# Side-chain changes in a nanobody against a Rho-binding antiterminator

Target, the Rho-binding antiterminator of Pseudoalteromonas: MAKLISCGLYDYFEIVCMRNSEVVVSLKNKQQFSGTAKALIHENGTEFLSLMQSDQTLVNINLTDVTILSACNNAIEHHNFSVSLI

Starting nanobody (VHH): QVQLQESGGGLVQAGGSLRLSCAASGRTSSIRAMGWFRQAPGKEREFVAAISWRSGFTYDADSVKGRFAISRDNAKNTVYLQMNSLKPEDTAVYYCAALTEYTSVDESELYKYWGQGTQVTVSS

Predicted complex (target, then binder):
Amino acid sequence: MAKLISCGLYDYFEIVCMRNSEVVVSLKNKQQFSGTAKALIHENGTEFLSLMQSDQTLVNINLTDVTILSACNNAIEHHNFSVSLI
Amino acid sequence: QVQLQESGGGLVQAGGSLRLSCAASGRTSSIRAMGWFRQAPGKEREFVAAISWRSGFTYDADSVKGRFAISRDNAKNTVYLQMNSLKPEDTAVYYCAALTEYTSVDESELYKYWGQGTQVTVSS
């Protein structure tokens, strides 16, 4: 099975980083992370979401591990959304 | 390295239109997004608009929403800012800038490359 995320779904990760949105990210292993989307990082063909958590720690999340991306509690209403990546 | 050159500034009457251009040269493959900022005398640099190089998705500041439109021509490594319904308050030096990561568009500190600026003056 390919480890790449589709181009259309990649747009959502780009958008939340460029808007600096508050997000909740759900993973295949049922873990969740919440915080501010800061940047997309590319290393050796692998893509990560860099997320700043409320305790000011930064976590890098492999995009292929994500099952749900939600942008929530953002002041601009249409910046809030939820999308399934599986 | 990336060099950015703005053009198209000038003097225009209130209600008029102007189109700014920004051409990128050098290692342009590192560009992820391009944006426009502006700075009036004695004021802080203000975000105006940005566009993603990959997706073409645009981001506009509330102060210019509905009046300004950013666009791109990837083949020419150029972005444009169409400014309509100009007001005296739009008078500023307009700067083109480039992001090398997909990151927050309205934080000027995150932009690695900057142009020299082009003056836009809107008279009443």

The target site comprises a helical face (Tyr10, Asp11, Glu14, Ile15, Cys17, Met18, Arg19), loop residue Asn20 and a strand (Lys38, Ala39, Leu40). The nanobody's CDR2 loop lies against the helix, while CDR3 spans helix and strand.

Numbering is sequential along each chain, not by an antibody scheme, and residues belong to the nanobody unless labelled as the target's. All structures and binding effects here are computed; none has been measured.

## Round 1

R54G, Y59R and V105I alter the starting design. Arg54 forms salt bridges with target Asp11 and Glu14 and rests against Tyr10; Tyr59 covers target Met18 and Arg19; Val105 touches target Met18 and hydrogen-bonds to it, backbone to backbone.

The combination is expected to reduce affinity sharply. Ile105 keeps its contacts and Arg59 bonds to the target Arg19 backbone, but the salt bridges vanish and Ser104 disengages. Lost charge pairing probably contributes.

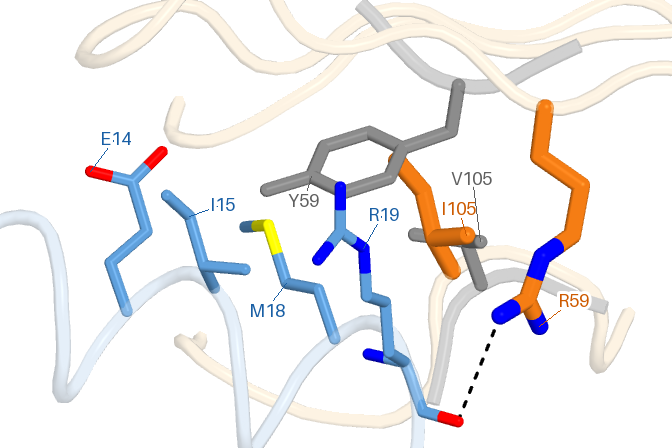
Y59R and V105I near target Met18 and Arg19, with old side chains gray, new ones orange and target residues blue. In every panel, a dashed line is a polar contact in that particular model; the text goes by what most predictions agree on, which may be fewer bonds.

## Round 2

S55I, Y59G and T103G replace Ser55, hydrogen-bonded to target Glu14; Tyr59, over target Met18 and Arg19; and Thr103, which bonds to the target Lys38 backbone and touches Ala39.

The set is predicted to be strongly deleterious. No reliable pose emerges, but the glycines plausibly sacrifice packing, and isoleucine lacks serine's hydroxyl.

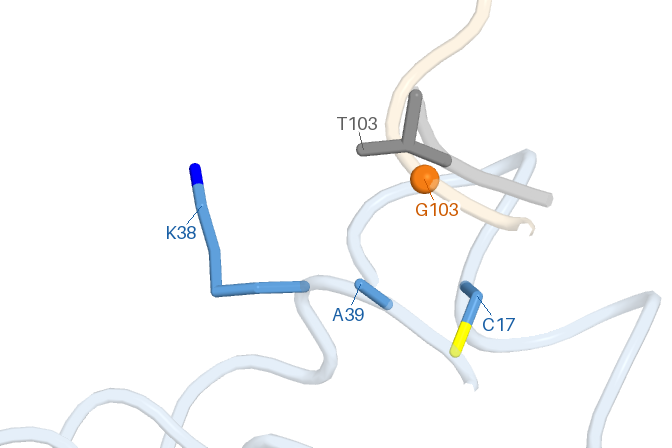
T103G beside target Cys17, Lys38 and Ala39.

## Round 3

S52D, Y102R and S104N come together. Ser52 hydrogen-bonds to target Glu14 and touches Met18. Tyr102 lies against target Glu14, Met18 and Leu40, pairing backbones with the last. Ser104 pairs backbones with target Cys17 and touches Asn20.

Expected affinity falls steeply, and the complex cannot be modelled confidently. Asp52 may repel target Glu14, and arginine may replace the aromatic ring poorly.

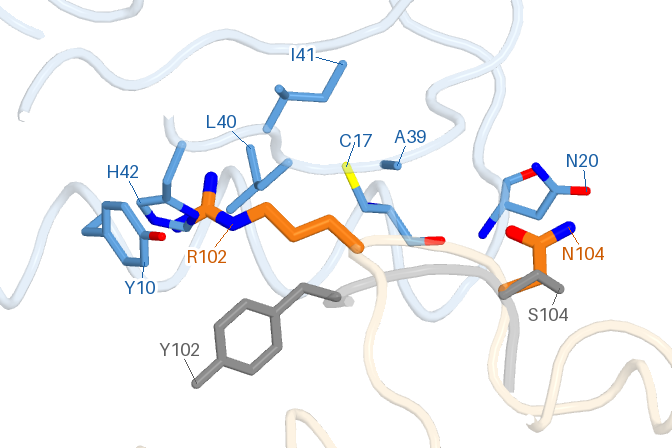
Y102R and S104N, laid onto the earlier pose, near target Cys17, Asn20 and Leu40.

## Round 4

R54D reverses the charge facing target Asp11 and Glu14, T103V removes a hydroxyl beside target Lys38, and V105E acidifies a contact with target Met18.

These changes are predicted to be highly deleterious. The binding geometry is uncertain, although adding carboxylates near acidic and nonpolar surfaces is a likely cost.

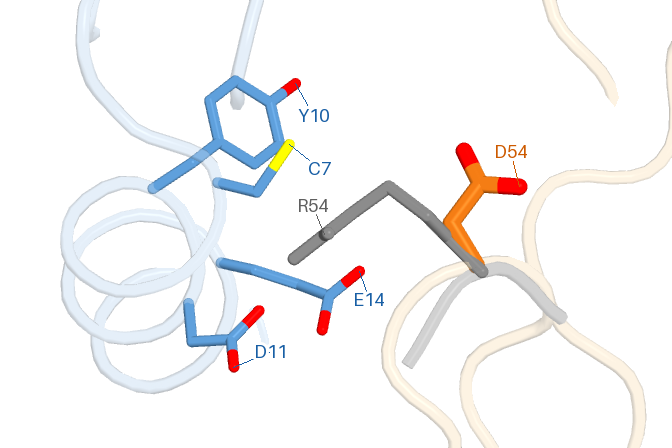
R54D, laid onto the earlier pose, near target Tyr10, Asp11 and Glu14.

## Round 5

F57Y adds a hydroxyl to the ring resting on target Ile15, and E101I replaces a glutamate with no stable target contact.

The pair is expected to enhance affinity and gives the new running best. Tyr57 retains its packing, while Ile101 grazes target Ala39 and Leu40. Removing negative charge near an acidic site may help, but neither change is tested alone.

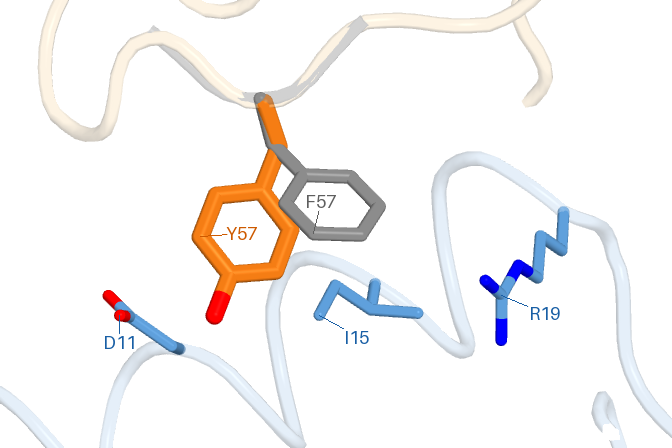
F57Y near target Asp11, Ile15 and Arg19.

## Round 6

R54Q neutralizes the salt-bridging arginine, S104D replaces a serine now also hydrogen-bonded to target Asn20, and E107Y replaces a glutamate brushing target Asn20 and Lys38.

A large reduction in affinity is predicted. Gln54 scarcely reaches the target's acids, Asp104 loses the bond to target Asn20, and Tyr107 finds no steady partner. As in round 1, the missing salt bridges are a probable cause.

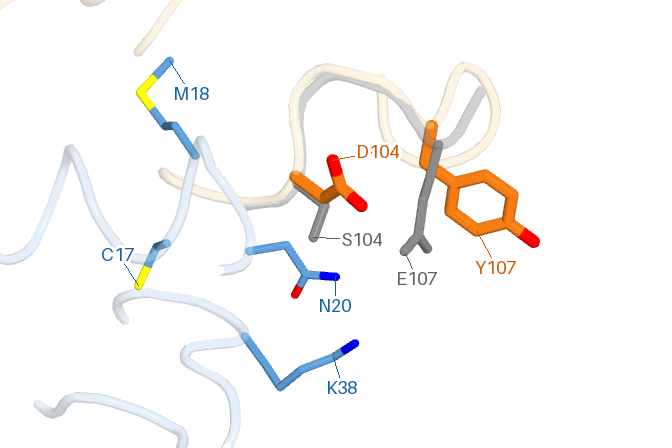
S104D and E107Y near target Cys17, Asn20 and Lys38.

## Round 7

A33Y enlarges a CDR1 residue in marginal contact with target Met18, while S104I adds bulk beside target Cys17 and Asn20.

The predicted effect is strongly deleterious. Tyr33 bonds to target Glu14 and contacts Met18, but Ser52, Tyr59 and Tyr102 all lose that methionine, and Ile104 lacks the bond to target Asn20. The new ring may crowd out established packing.

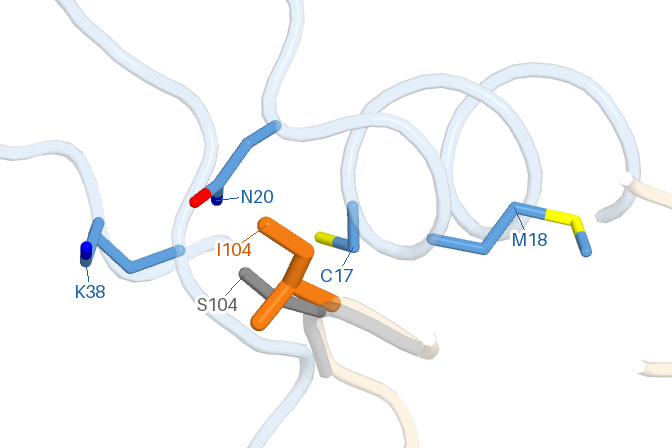
S104I beside target Cys17, Met18 and Asn20.

## Round 8

W53R, T103Q and E107D affect Trp53, which has no stable target contact; Thr103, on target Lys38 and Ala39; and Glu107, skimming target Asn20 and Lys38.

Together they are predicted to be beneficial, and all enter the running best. Gln103 still touches target Ala39, but hydrogen bonds to target Lys38 and Asn20 disappear, and neither Arg53 nor Asp107 engages steadily. The contacts do not explain the gain.

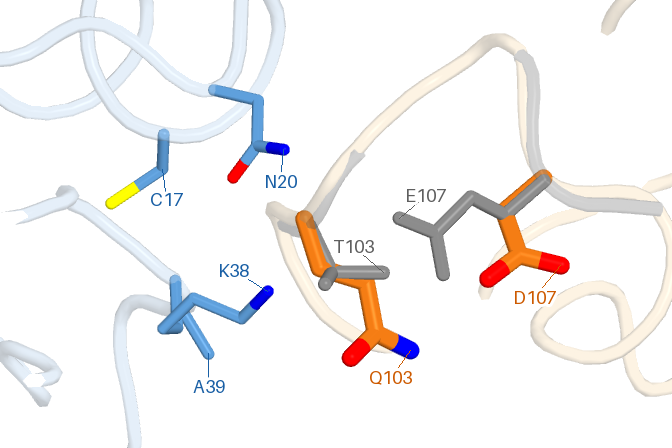
T103Q and E107D near target Asn20, Lys38 and Ala39.

## Round 9

Y57H, Y59H and Y102N replace tyrosines that together cover target Glu14, Ile15, Met18, Arg19 and Leu40.

Affinity is expected to drop substantially. His57 keeps its contact, but His59 disengages. Asn102 holds target Leu40 and bonds to Tyr10, yet leaves target Glu14 and Met18. Smaller polar side chains probably cover the methionine poorly.

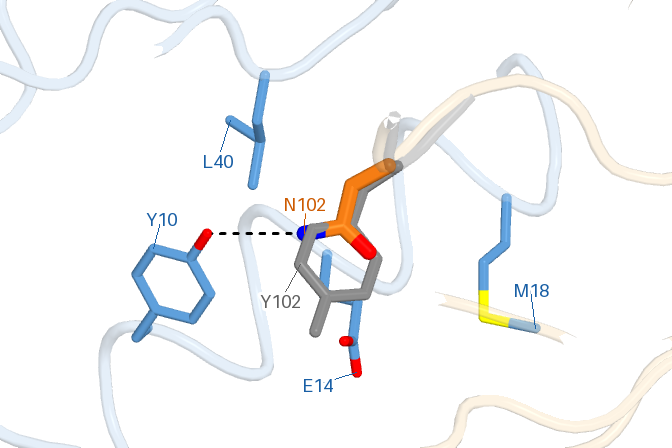
Y102N among target Tyr10, Glu14, Met18 and Leu40.

## Round 10

S52N enlarges a hydrogen-bond partner of target Glu14, while Y59H and Y102R replace rings contacting target Met18.

This variant is predicted to be severely deleterious. Without a dependable pose, crowding at position 52 and lost aromatic packing remain tentative explanations.

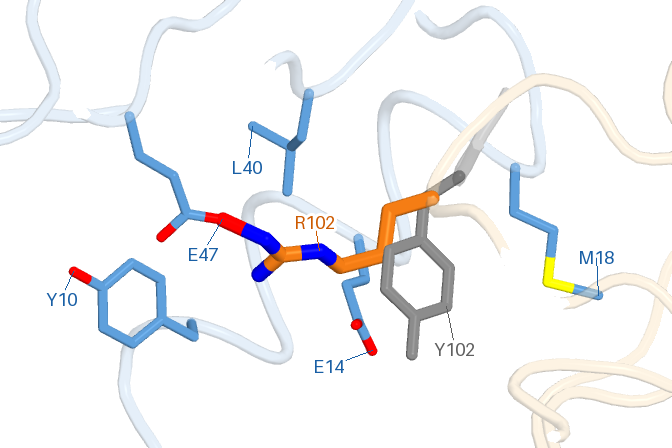
Y102R near target Glu14, Met18, Leu40 and Glu47.

## Round 11

S55R and S104V replace the serines contacting target Glu14 and target Cys17 and Asn20, respectively.

The pair is expected to reduce affinity greatly. Val104 preserves its contacts, Arg55 forms a salt bridge with target Asp11, and Tyr57 and Tyr102 gain hydrogen bonds. However, Ser52 loses its bond to target Glu14, suggesting that the original polar network fits better.

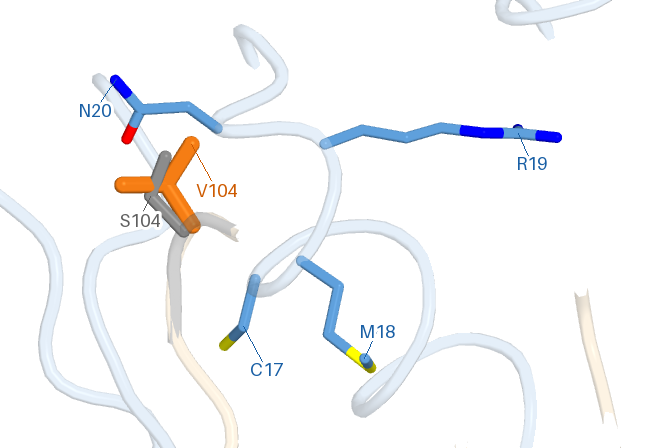
S104V beside target Cys17 and Asn20.

## Round 12

T100V changes a residue without steady target contact, and S104N revisits the serine against target Cys17 and Asn20.

The prediction is neutral, so the running best stands. Val100 remains unengaged and Asn104 reproduces serine's contacts. This tolerance suggests that the other changes drove the loss in round 3.

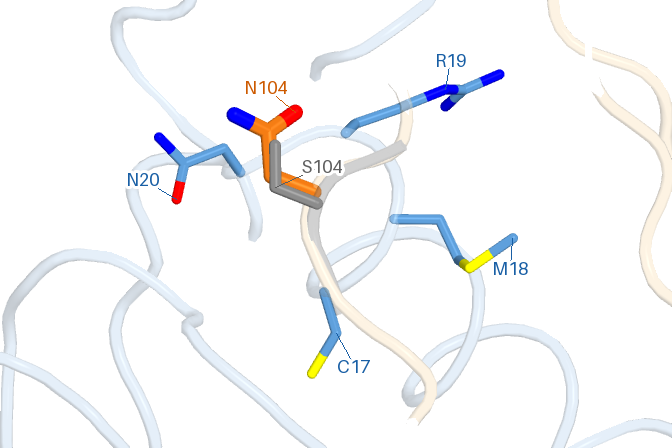
S104N beside target Cys17 and Asn20.

## Round 13

Y102M, Q103W and V105W alter CDR3, where Tyr102 meets target Glu14, Met18 and Leu40, Gln103 meets target Ala39, and Val105 meets target Met18.

Predicted affinity is much reduced. Met102 loses target Met18, Trp103 makes only glancing contacts, and the backbone bonds at positions 104 and 105 break. The bulky tryptophans probably push the loop out of place.

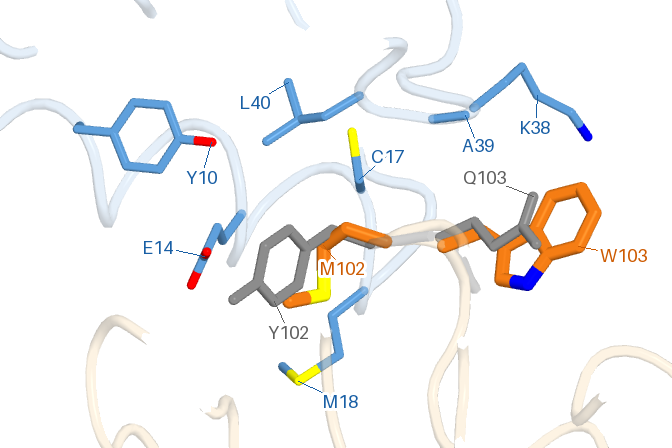
Y102M and Q103W near target Met18, Ala39 and Leu40.

## Round 14

Y59K replaces the ring over target Met18 and Arg19, while S104L and V105Y enlarge residues bonded to the target Cys17 and Met18 backbone.

A strongly deleterious effect is predicted, with no trustworthy pose. Lost ring packing and excess bulk at the helix end could both contribute.

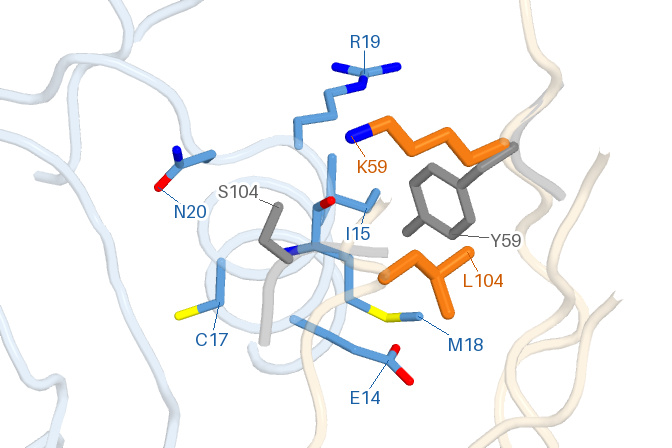
S104L and Y59K, laid onto the earlier pose, near target Cys17, Met18 and Arg19.

## Round 15

S30G alters a serine with no stable target contact, S52T adds a methyl beside target Glu14, and Y57F restores phenylalanine over target Ile15.

Affinity is expected to fall sharply, and the pose is unresolved. Because the starting design accommodates Phe57, crowding by Thr52 or flexibility from Gly30 seems the likelier cause.

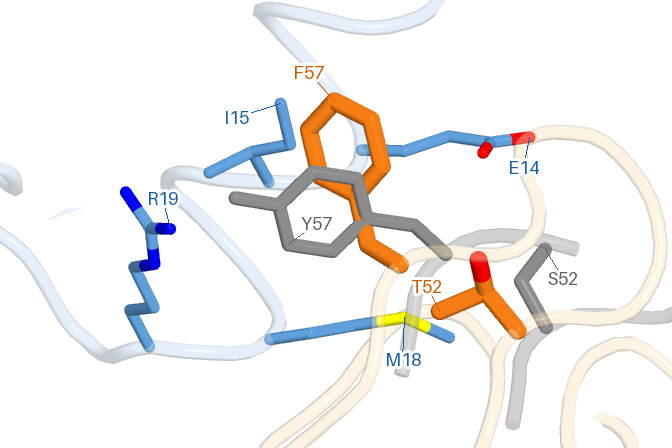
Y57F and S52T near target Glu14, Ile15 and Met18.

## Round 16

I101M replaces a light contact with target Ala39 and Leu40, and Q103T restores threonine against target Ala39.

The changes are predicted to be neutral and are not retained. Met101 grazes target Leu40 and Ile41, and the hydrogen bonds to target Lys38 and Asn20 return, suggesting that these bonds add little.

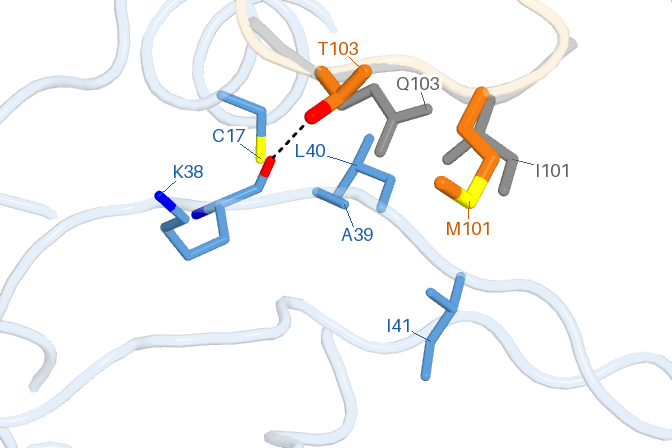
Q103T and I101M along target Lys38, Ala39, Leu40 and Ile41.

## Round 17

S104N, V105A and D106E affect Ser104, against target Cys17 and Asn20; Val105, against target Met18; and Asp106, which lacks a steady partner.

The set is expected to enhance affinity and joins the running best. Both backbone bonds persist, Glu106 stays unengaged, and Arg54 leaves target Tyr10. Ala33 and Leu99 now press against target Met18, perhaps because the smaller Ala105 allows a closer fit, although its effect is not isolated.

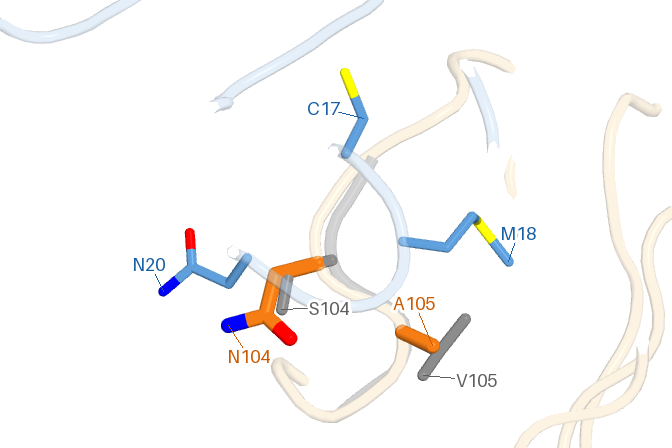
S104N and V105A beside target Cys17, Met18 and Asn20.

## Final design and target preferences

Overall best design: QVQLQESGGGLVQAGGSLRLSCAASGRTSSIRAMGWFRQAPGKEREFVAAISRRSGYTYDADSVKGRFAISRDNAKNTVYLQMNSLKPEDTAVYYCAALTIYQNAEDSELYKYWGQGTQVTVSS

It carries W53R, F57Y, E101I, T103Q, S104N, V105A, D106E and E107D, which together are expected to enhance affinity greatly over the start.

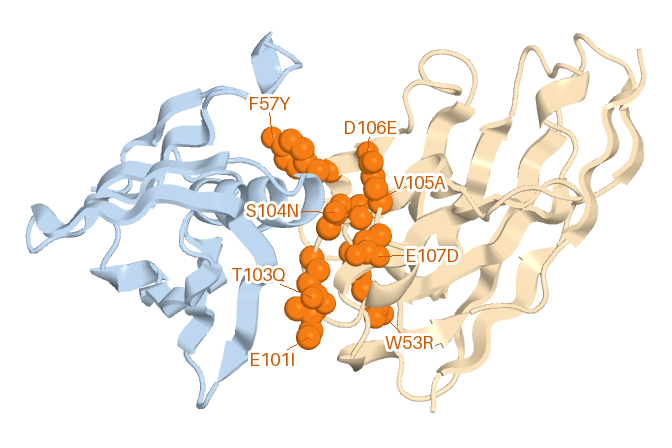
The final complex, with the target pale blue, the nanobody pale orange and changed side chains as orange spheres.

The predictions favor positive charge and small hydroxyl-bearing residues facing the target's acids. Arg54 finally bridges target Glu14 and Glu47, while Ser52 and Ser55 hydrogen-bond to target Glu14. They also favor aromatic cover of the helix, with Tyr57 on target Ile15, and Tyr59 and Tyr102 joining Ala33, Leu99 and Ala105 around target Met18.

In CDR3, the favored designs preserve backbone bonds from positions 102, 104 and 105 to target Leu40, Cys17 and Met18, with serine or asparagine at 104 and a small nonpolar residue at 105. Position 103 accepts threonine or glutamine. Although changes are only assessed in combination, the predictions argue against removing Arg54, replacing Tyr59 or Tyr102, placing acids opposite the target's acids, or introducing bulky side chains at 33, 52, 55, 104 or 105.